Mutating a minibinder against the FAD assembly factor SdhE

Target, SdhE from Thiomicrorhabdus: MNDMESQQSFEIWKKQMRFAAKRGNLETELLLVKFINQLQFYPQEDRQHLQQLLAQSDQDLFCWLLQASEHVDPACDDSIPAQFRSLIQQIKTVYLS

Starting design, an 85-residue minibinder: DEELDEFIERVIKRYGKTMKYVYEHREKYRSYFSEEEFEKVFNAIENPDSYKEKLRKLDLKLLFKFFRLLRRVLKEHPKEIRRLQ

Computed backbone of the complex, before any changes:
């Protein structure tokens, strides 16, 4: 019935998240924006979870998304909060693809 | 790929002079890359007029590795890079 309204609401949310993903670290921003753009459906609980991640510091996100590997900085991998570990891995697939 | 193109334009705007510096000192940075990586990156930055066309052809891991180098080099040589035309 309201599929067009639901899709419009989802697209508005995505636009808000792309704005929230803007930051000084360009690689982090690129990964976050590409991840947001490829989302086709995102439940409300996951939307809140992504918003919580986007509220984390530039230093933490850079560490978790770009330096967290055994080749770059294992300490960054160890520092990923448990609640964000799965989401960080999902976003990193943009980087690995 | 609009996201990648925008990213590259922003990198060129912010780090274009740094890319010139890195190319001029390319033998200093050769060991930072494998032979294949070095060839790809330094072919892409040989001519400033071609930065956008050629950098977008690099795979994302190599592009980020190169951008990481640009950030470090600008921190290490800010005055020399600022003086470049």
């Amino acid at each position: 019935m309201n599929d067009m309204e639901s899709q419009q609401s989802f697209e508005i949310w995505k636009k808000q998240m792309r704005f929230a993903a803007k930051r000084g670290n360009l690689e982090t921003e690129l990964l976050l924006v590409k991840f947001i753009n490829q989302l086709q459906f995102y439940p409300q609980e996951d939307r809140q979870h992504l918003q919580q991640l986007l509220a984390q510091s530039d230093q933490d996100l850079f560490c978790w998304l770009l330096q967290a590997s055994e080749h770059v900085d294992p300490a960054c991998d160890d520092s990923i909060p448990a609640q964000f570990r799965s989401l960080i891995q999902q976003i990193k697939t943009v980087y690995l693809s | 790929d609009e996201e990648l193109d925008e990213f590259i334009e922003r990198v060129i705007k912010r780090y274009g002079k740094t890319m010139k510096y890195v190319y001029e000192h390319r033998e200093k940075y050769r060991s930072y890359f494998s032979e294949e990586e070095f060839e790809k990156v330094f072919n892409a930055i040989e001519n400033p007029d071609s930065y956008k066309e050629k950098l977008r052809k690099l795979d994302l891991k190599l592009l980020f590795k190169f951008f990481r180098l640009l950030r470090r080099v600008l921190k290490e040589h800010p005055k020399e890079i600022r003086r470049l035309q």

The site was a largely helical face of SdhE, where hydrophobic L26, L30, L31, L66 and Y95 lay beside polar E27, E29, K34 and N37. The binder met it with its N-terminus and first helix (D1, E3, F7, R10) and its fourth helix (K61, F64, F67, R71). All structures and binding effects described here were computed, and none was measured. The starting design served as the first working design.

1. After E24->K and P48->E, the predicted affinity was about the same. Neither binder position, in the first and third helices respectively, touched the target steadily before or after. Binder E3 gained packing against target N37, to no evident benefit, and the working design was unchanged.

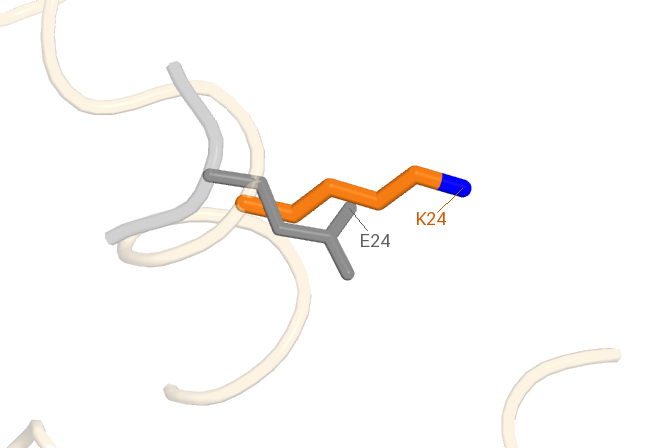
E24->K, with no target residue near enough to draw; close-ups show the old side chain in gray, the new one in orange and target residues in blue. Throughout, dashed lines are the polar contacts of just the one model drawn; the text counts only contacts that most of the models share.

2. Basically, L55->F with R71->E pushed predicted binding downward. Binder position 55, in the third helix, stayed off the interface, while R71 gave up its salt bridge to target E27. Binder D1 and E3 also lost contacts with target K34, and F7 shifted from E27 toward E29. New packing by binder Y15 and L60 apparently did not compensate, and the pair was dropped.

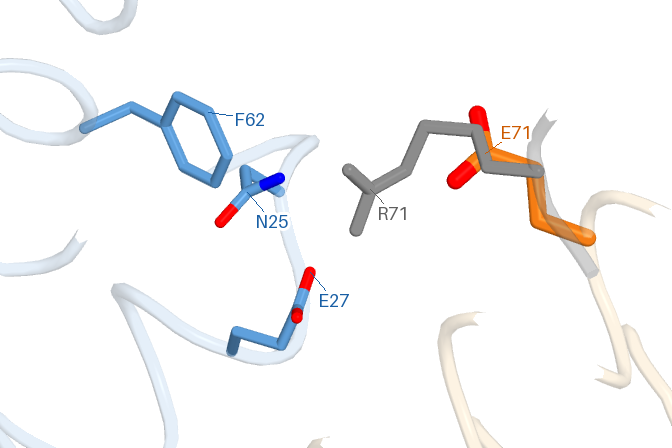
R71->E near target N25, E27 and F62.

3. The variant with R10->M and R14->N behaved as a severely compromised binder in the prediction, with no reliable placement on the target. Binder R10 had lain against target L26 and formed a salt bridge with E29, while R14 had grazed L26. Methionine cannot supply that charge and asparagine has much less reach, so either could have contributed.

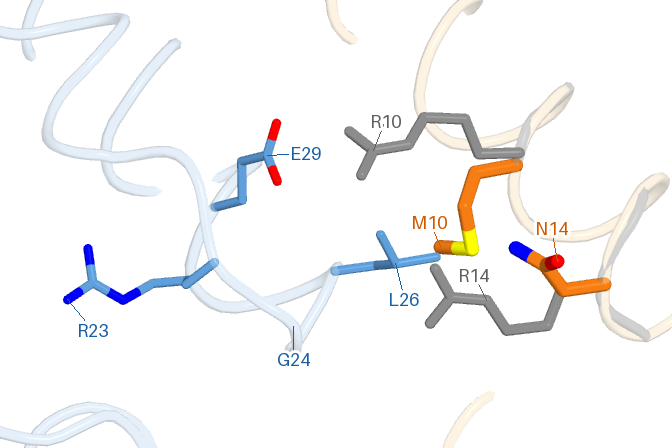
R10->M and R14->N laid onto the earlier design's pose, with target R23, G24, L26 and E29.

4. After L60->N, R68->Q and R71->D, the predicted affinity was far lower, and the binding mode was uncertain. In the fourth helix, L60 had brushed the hydrophobic patch around target L30 and Y95, R68 had been marginally near E27 and Y95, and R71 had paired with E27. Adding a polar group by that patch while removing positive charge near E27 may have been too much together.

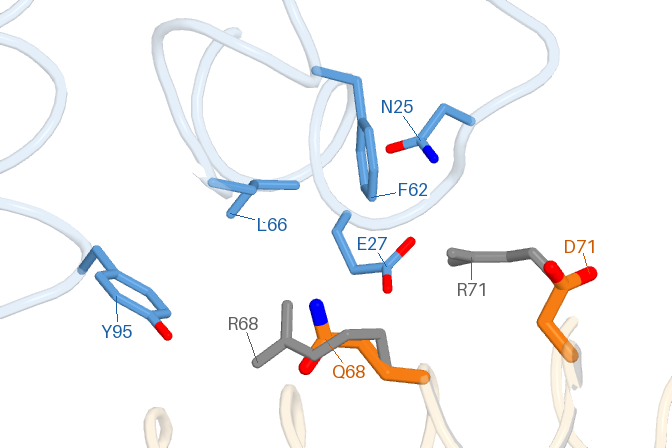
R68->Q and R71->D laid onto the earlier design's pose, with target E27, F62, L66 and Y95.

5. Basically, F67->V with L69->I pushed predicted binding sharply upward, and this became the working design. Binder F67 had rested on target L26 and E27, whereas valine touched only E27. Position 69, also in the fourth helix, made no steady target contact in either form. A smaller side chain at 67 may have let the helix seat better, but the contacts did not establish this, and neither mutation was tested alone.

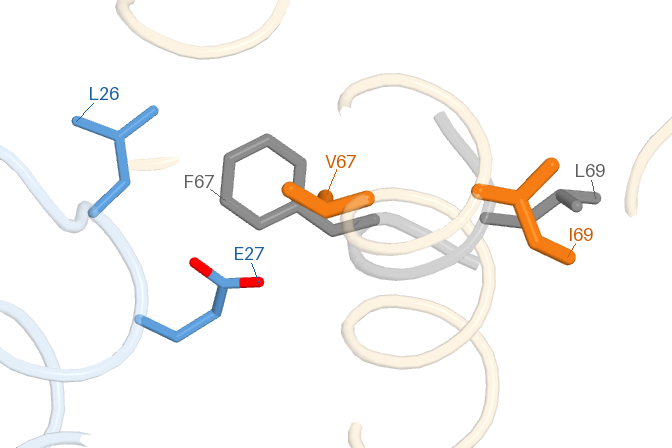
F67->V and L69->I, with target L26 and E27.

6. The variant with E3->Y and L4->Y was predicted to be a much poorer binder. E3 had by now a salt bridge to target K34 as well as its hydrogen bond to N37. Tyrosine traded these for packing on R18, V33 and N37. Binder Y4 pressed on target L30, which leucine had only skimmed, but F64 lost L31. The added aromatic packing seemed a poor exchange for the polar pairing.

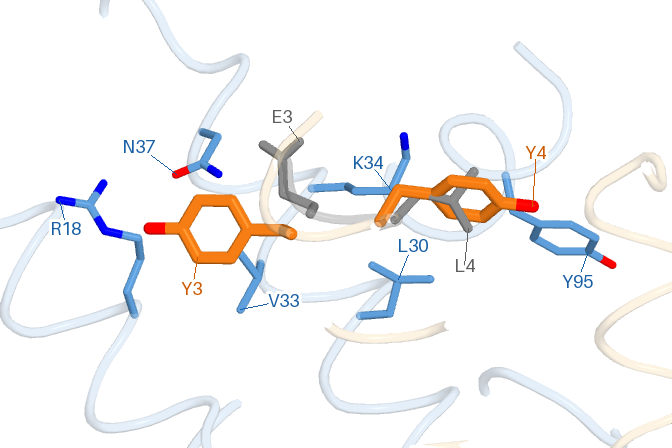
E3->Y and L4->Y, with target R18, L30, V33, K34, N37 and Y95.

7. After Y51->R and L55->F, the predicted affinity was higher, and both were carried forward. These third-helix positions had no steady target contact before or after, so the interface did not explain the gain. L55->F had also been part of the setback in round 2, with a different partner and on an earlier design.

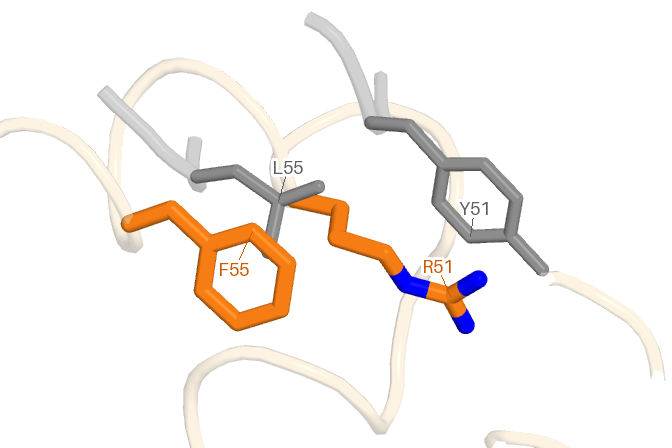
Y51->R and L55->F, with no target residue near enough to draw.

8. Basically, L4->R, L60->V and F64->I pushed predicted binding far downward, leaving no dependable model of the complex. Binder F64 had sat among target E27, L30, L31 and L66, L60 had come to rest on Y95, and L4 had lightly touched L30 and Y95. Shrinking the fourth-helix residues probably underfilled this hydrophobic patch, and arginine would have brought a charge to its edge.

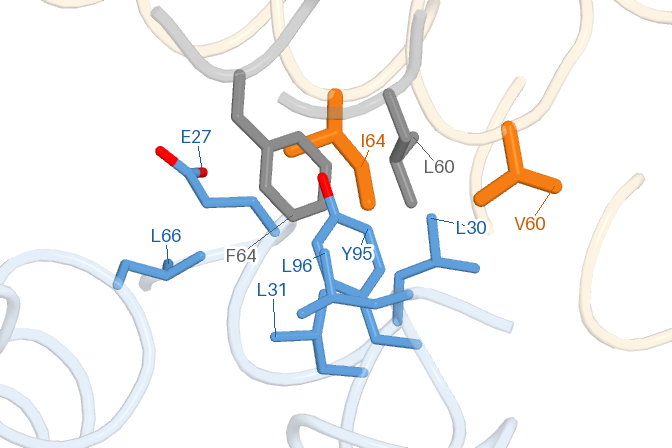
F64->I and L60->V, with target E27, L30, L31, L66, Y95 and L96.

9. The variant with H25->R, K61->R and R71->E behaved as an improved binder in the prediction and became the working design. Binder position 25, in the first helix, stayed clear of the target, and R61 only grazed target L96, on which lysine had packed. The salt bridge from position 71 to target E27 vanished, as in round 2, so it was dispensable in this setting. Binder R68 newly packed on target F62, a possible source of the gain, though no single mutation could be credited.

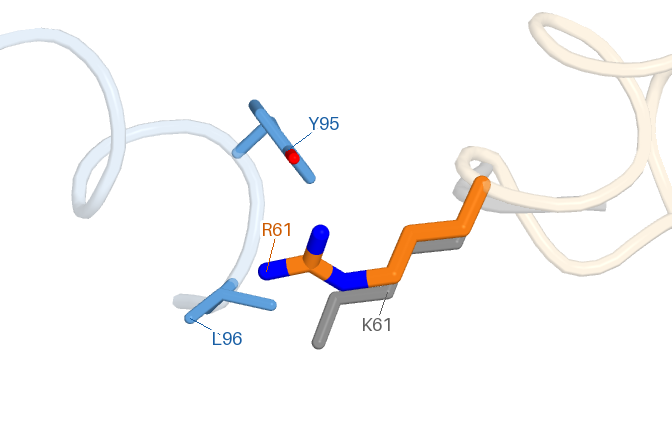
K61->R near target Y95 and L96.

10. After V11->F and R68->I, the predicted affinity was much lower. Binder position 11, in the first helix, had only a glancing contact with target L26 either way, and I68 still packed on F62. The clear change lay elsewhere, as binder E3 lost its salt bridge to target K34. The contacts at the mutated positions did not account for the fall.

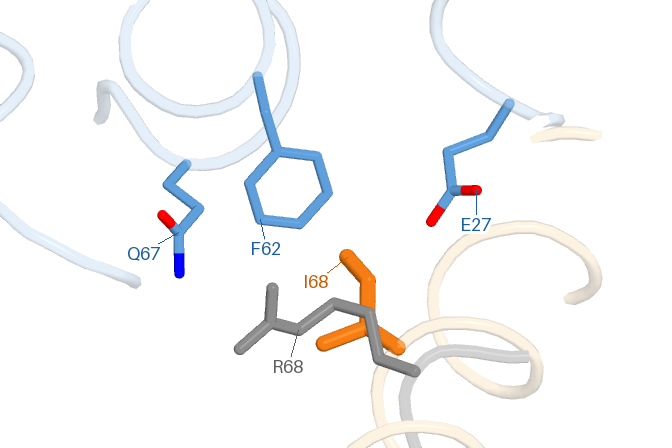
R68->I near target E27, F62 and Q67.

11. Basically, E3->D, F7->Y and R61->E pushed predicted binding steeply downward. The shorter binder D3 kept the hydrogen bond to target N37 but lost both packing and salt bridge with K34. Y7 preserved the packing on target L26, E27 and L30 and added a hydrogen bond to E27, while E61 lost the faint touch on L96. The loss of K34 was a plausible cause, and the new hydrogen bond did not rescue the variant.

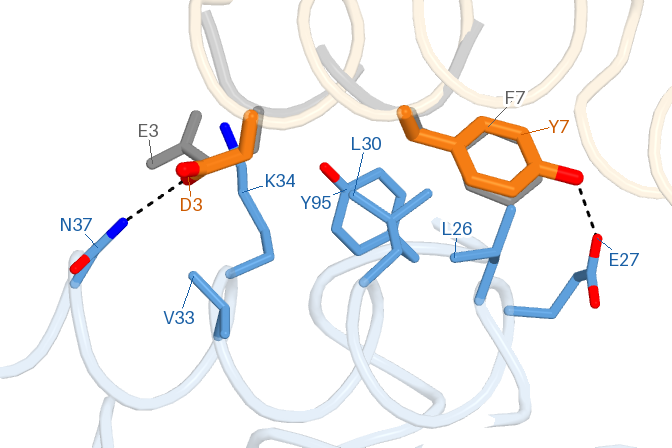
E3->D and F7->Y, with target L26, E27, L30, K34 and N37.

12. The variant with R14->N and F64->W was modelled as a far weaker binder, and its position on the target could not be trusted. In the working design, R14 packed on target L26 and hydrogen-bonded to the backbone of loop residue G24, which asparagine was probably too short to reach. Tryptophan may also have overfilled the space F64 occupied among target E27, L30, L31 and L66.

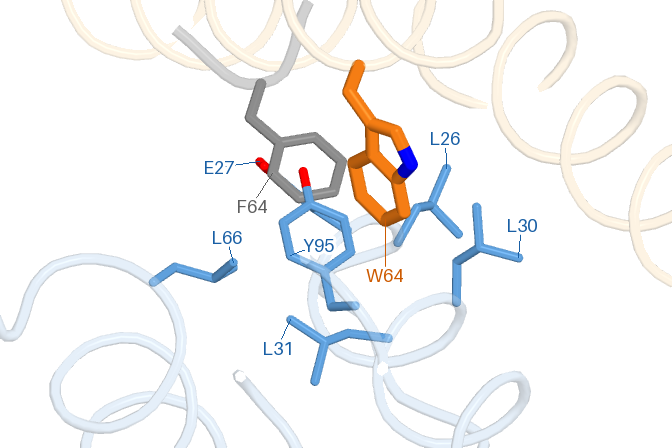
F64->W, with target L26, E27, L30, L31, L66 and Y95.

13. After E3->D and R14->I, the predicted affinity was far lower. Binder D3 again held target N37 and let go of K34. Isoleucine has no side-chain hydrogen bond donor, and I14 lost the G24 backbone while hardly reaching L26. Both mutations shortened a charged or polar reach, suggesting that length mattered along this helix.

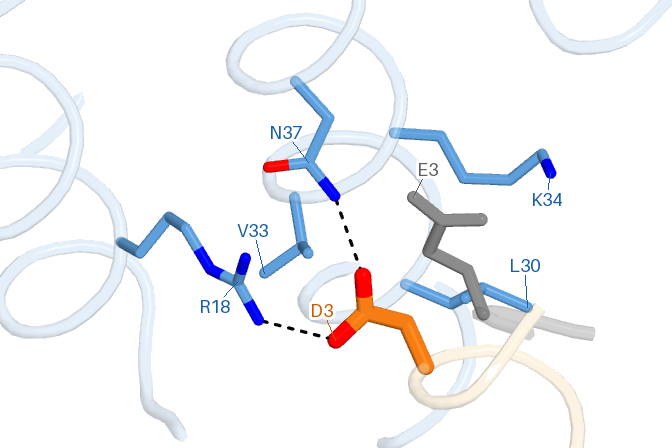
E3->D near target R18, V33, K34 and N37.

14. Basically, D1->E, F7->W and R14->K pushed predicted binding a long way down, and no convincing complex emerged. Binder D1 had paired with target K34, F7 had covered L26, E27 and L30, and R14 had reached G24. Every mutation kept its charge or aromatic character, so shape and hydrogen bond geometry likely mattered, though the three effects could not be separated.

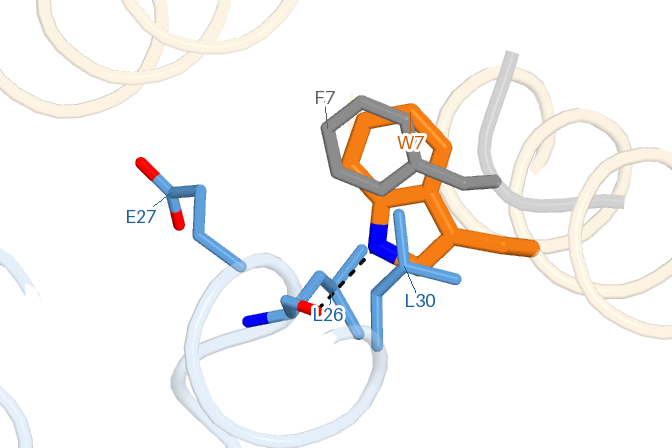
F7->W, with target L26, E27 and L30.

15. The variant with L60->F and R68->Q was predicted to be a greatly weakened binder, without a well-defined docking position. Binder L60 had packed on target Y95, and R68 on F62. Phenylalanine may have crowded the first contact, while glutamine removed positive charge from the second.

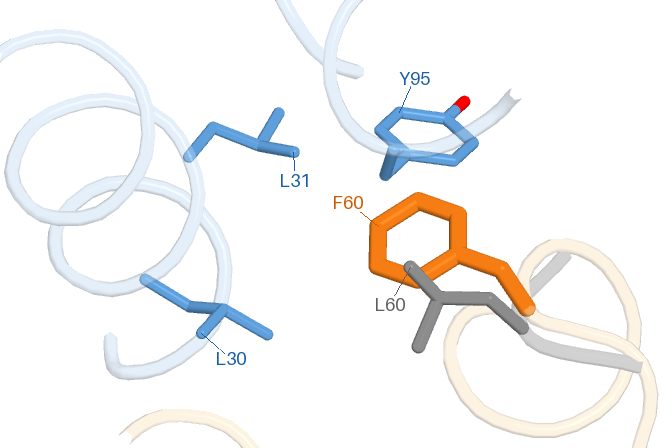
L60->F laid onto the earlier design's pose, with target L30, L31 and Y95.

16. After R10->Q and R68->Y, the predicted affinity was much lower. Binder Q10 still lay on target L26 but, being neutral, lost the salt bridge to E29. Y68 kept the contact with target F62, and binder F64 gained one with L96. With packing preserved, the loss of one or both arginine charges was the likelier explanation.

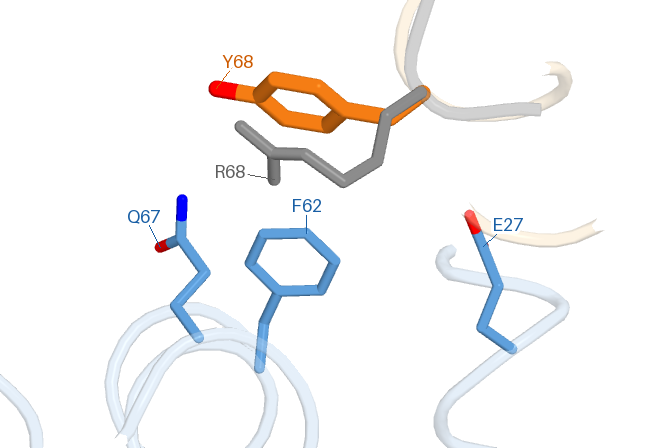
R68->Y near target E27, F62 and Q67.

17. Basically, D1->Y with R68->Q pushed predicted binding strongly downward. Binder Y1 lost the salt bridge to target K34 and found no steady replacement, while Q68 still packed on F62. As with isoleucine and tyrosine at 68, keeping that contact was not enough, although the accompanying mutation could have been responsible each time.

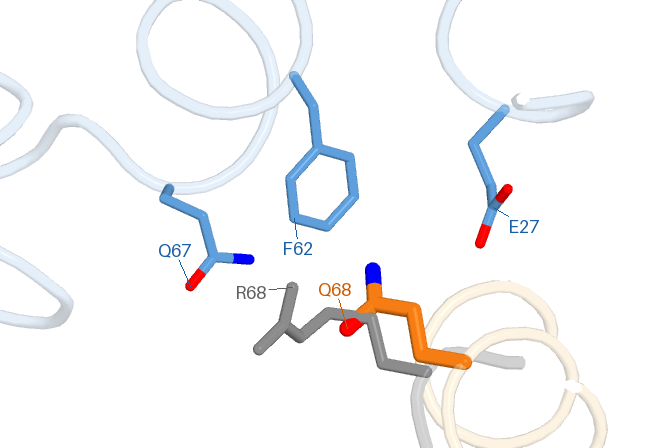
R68->Q near target E27, F62 and Q67.

The best design was the one from round 9, carrying H25->R, Y51->R, L55->F, K61->R, F67->V, L69->I and R71->E. It was predicted to bind far better than the starting design, and its interface was modelled with confidence.

Final design: DEELDEFIERVIKRYGKTMKYVYERREKYRSYFSEEEFEKVFNAIENPDSRKEKFRKLDLRLLFKFVRILERVLKEHPKEIRRLQ

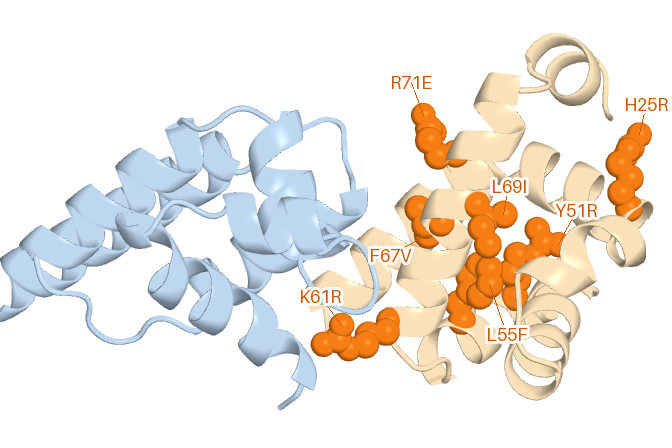
The final complex, with the target in pale blue, the binder in pale orange and side chains that differ from the start as orange spheres.

The predictions favored a hydrophobic center of closely matched size: binder F7 on target L26, E27 and L30, F64 among E27, L30, L31 and L66, L60 on Y95, and a small V67 against E27. Around it they favored specific charged residues: D1 and the longer E3 on target K34, with E3 also bonding to N37, R10 on L26 and E29, R14 on L26 and the G24 backbone, and R68 on F62. A salt bridge from binder position 71 to target E27 was not required.

The changes the predictions disfavored were resizing binder positions 7, 60 or 64, shortening E3, removing the acids facing target K34, and replacing the arginines at 10, 14 or 68. Extra aromatic bulk at positions 4 and 11 also appeared only in variants predicted to bind far worse. Every round changed several residues at once, so these preferences were inferred from combinations and remain tentative for any single position.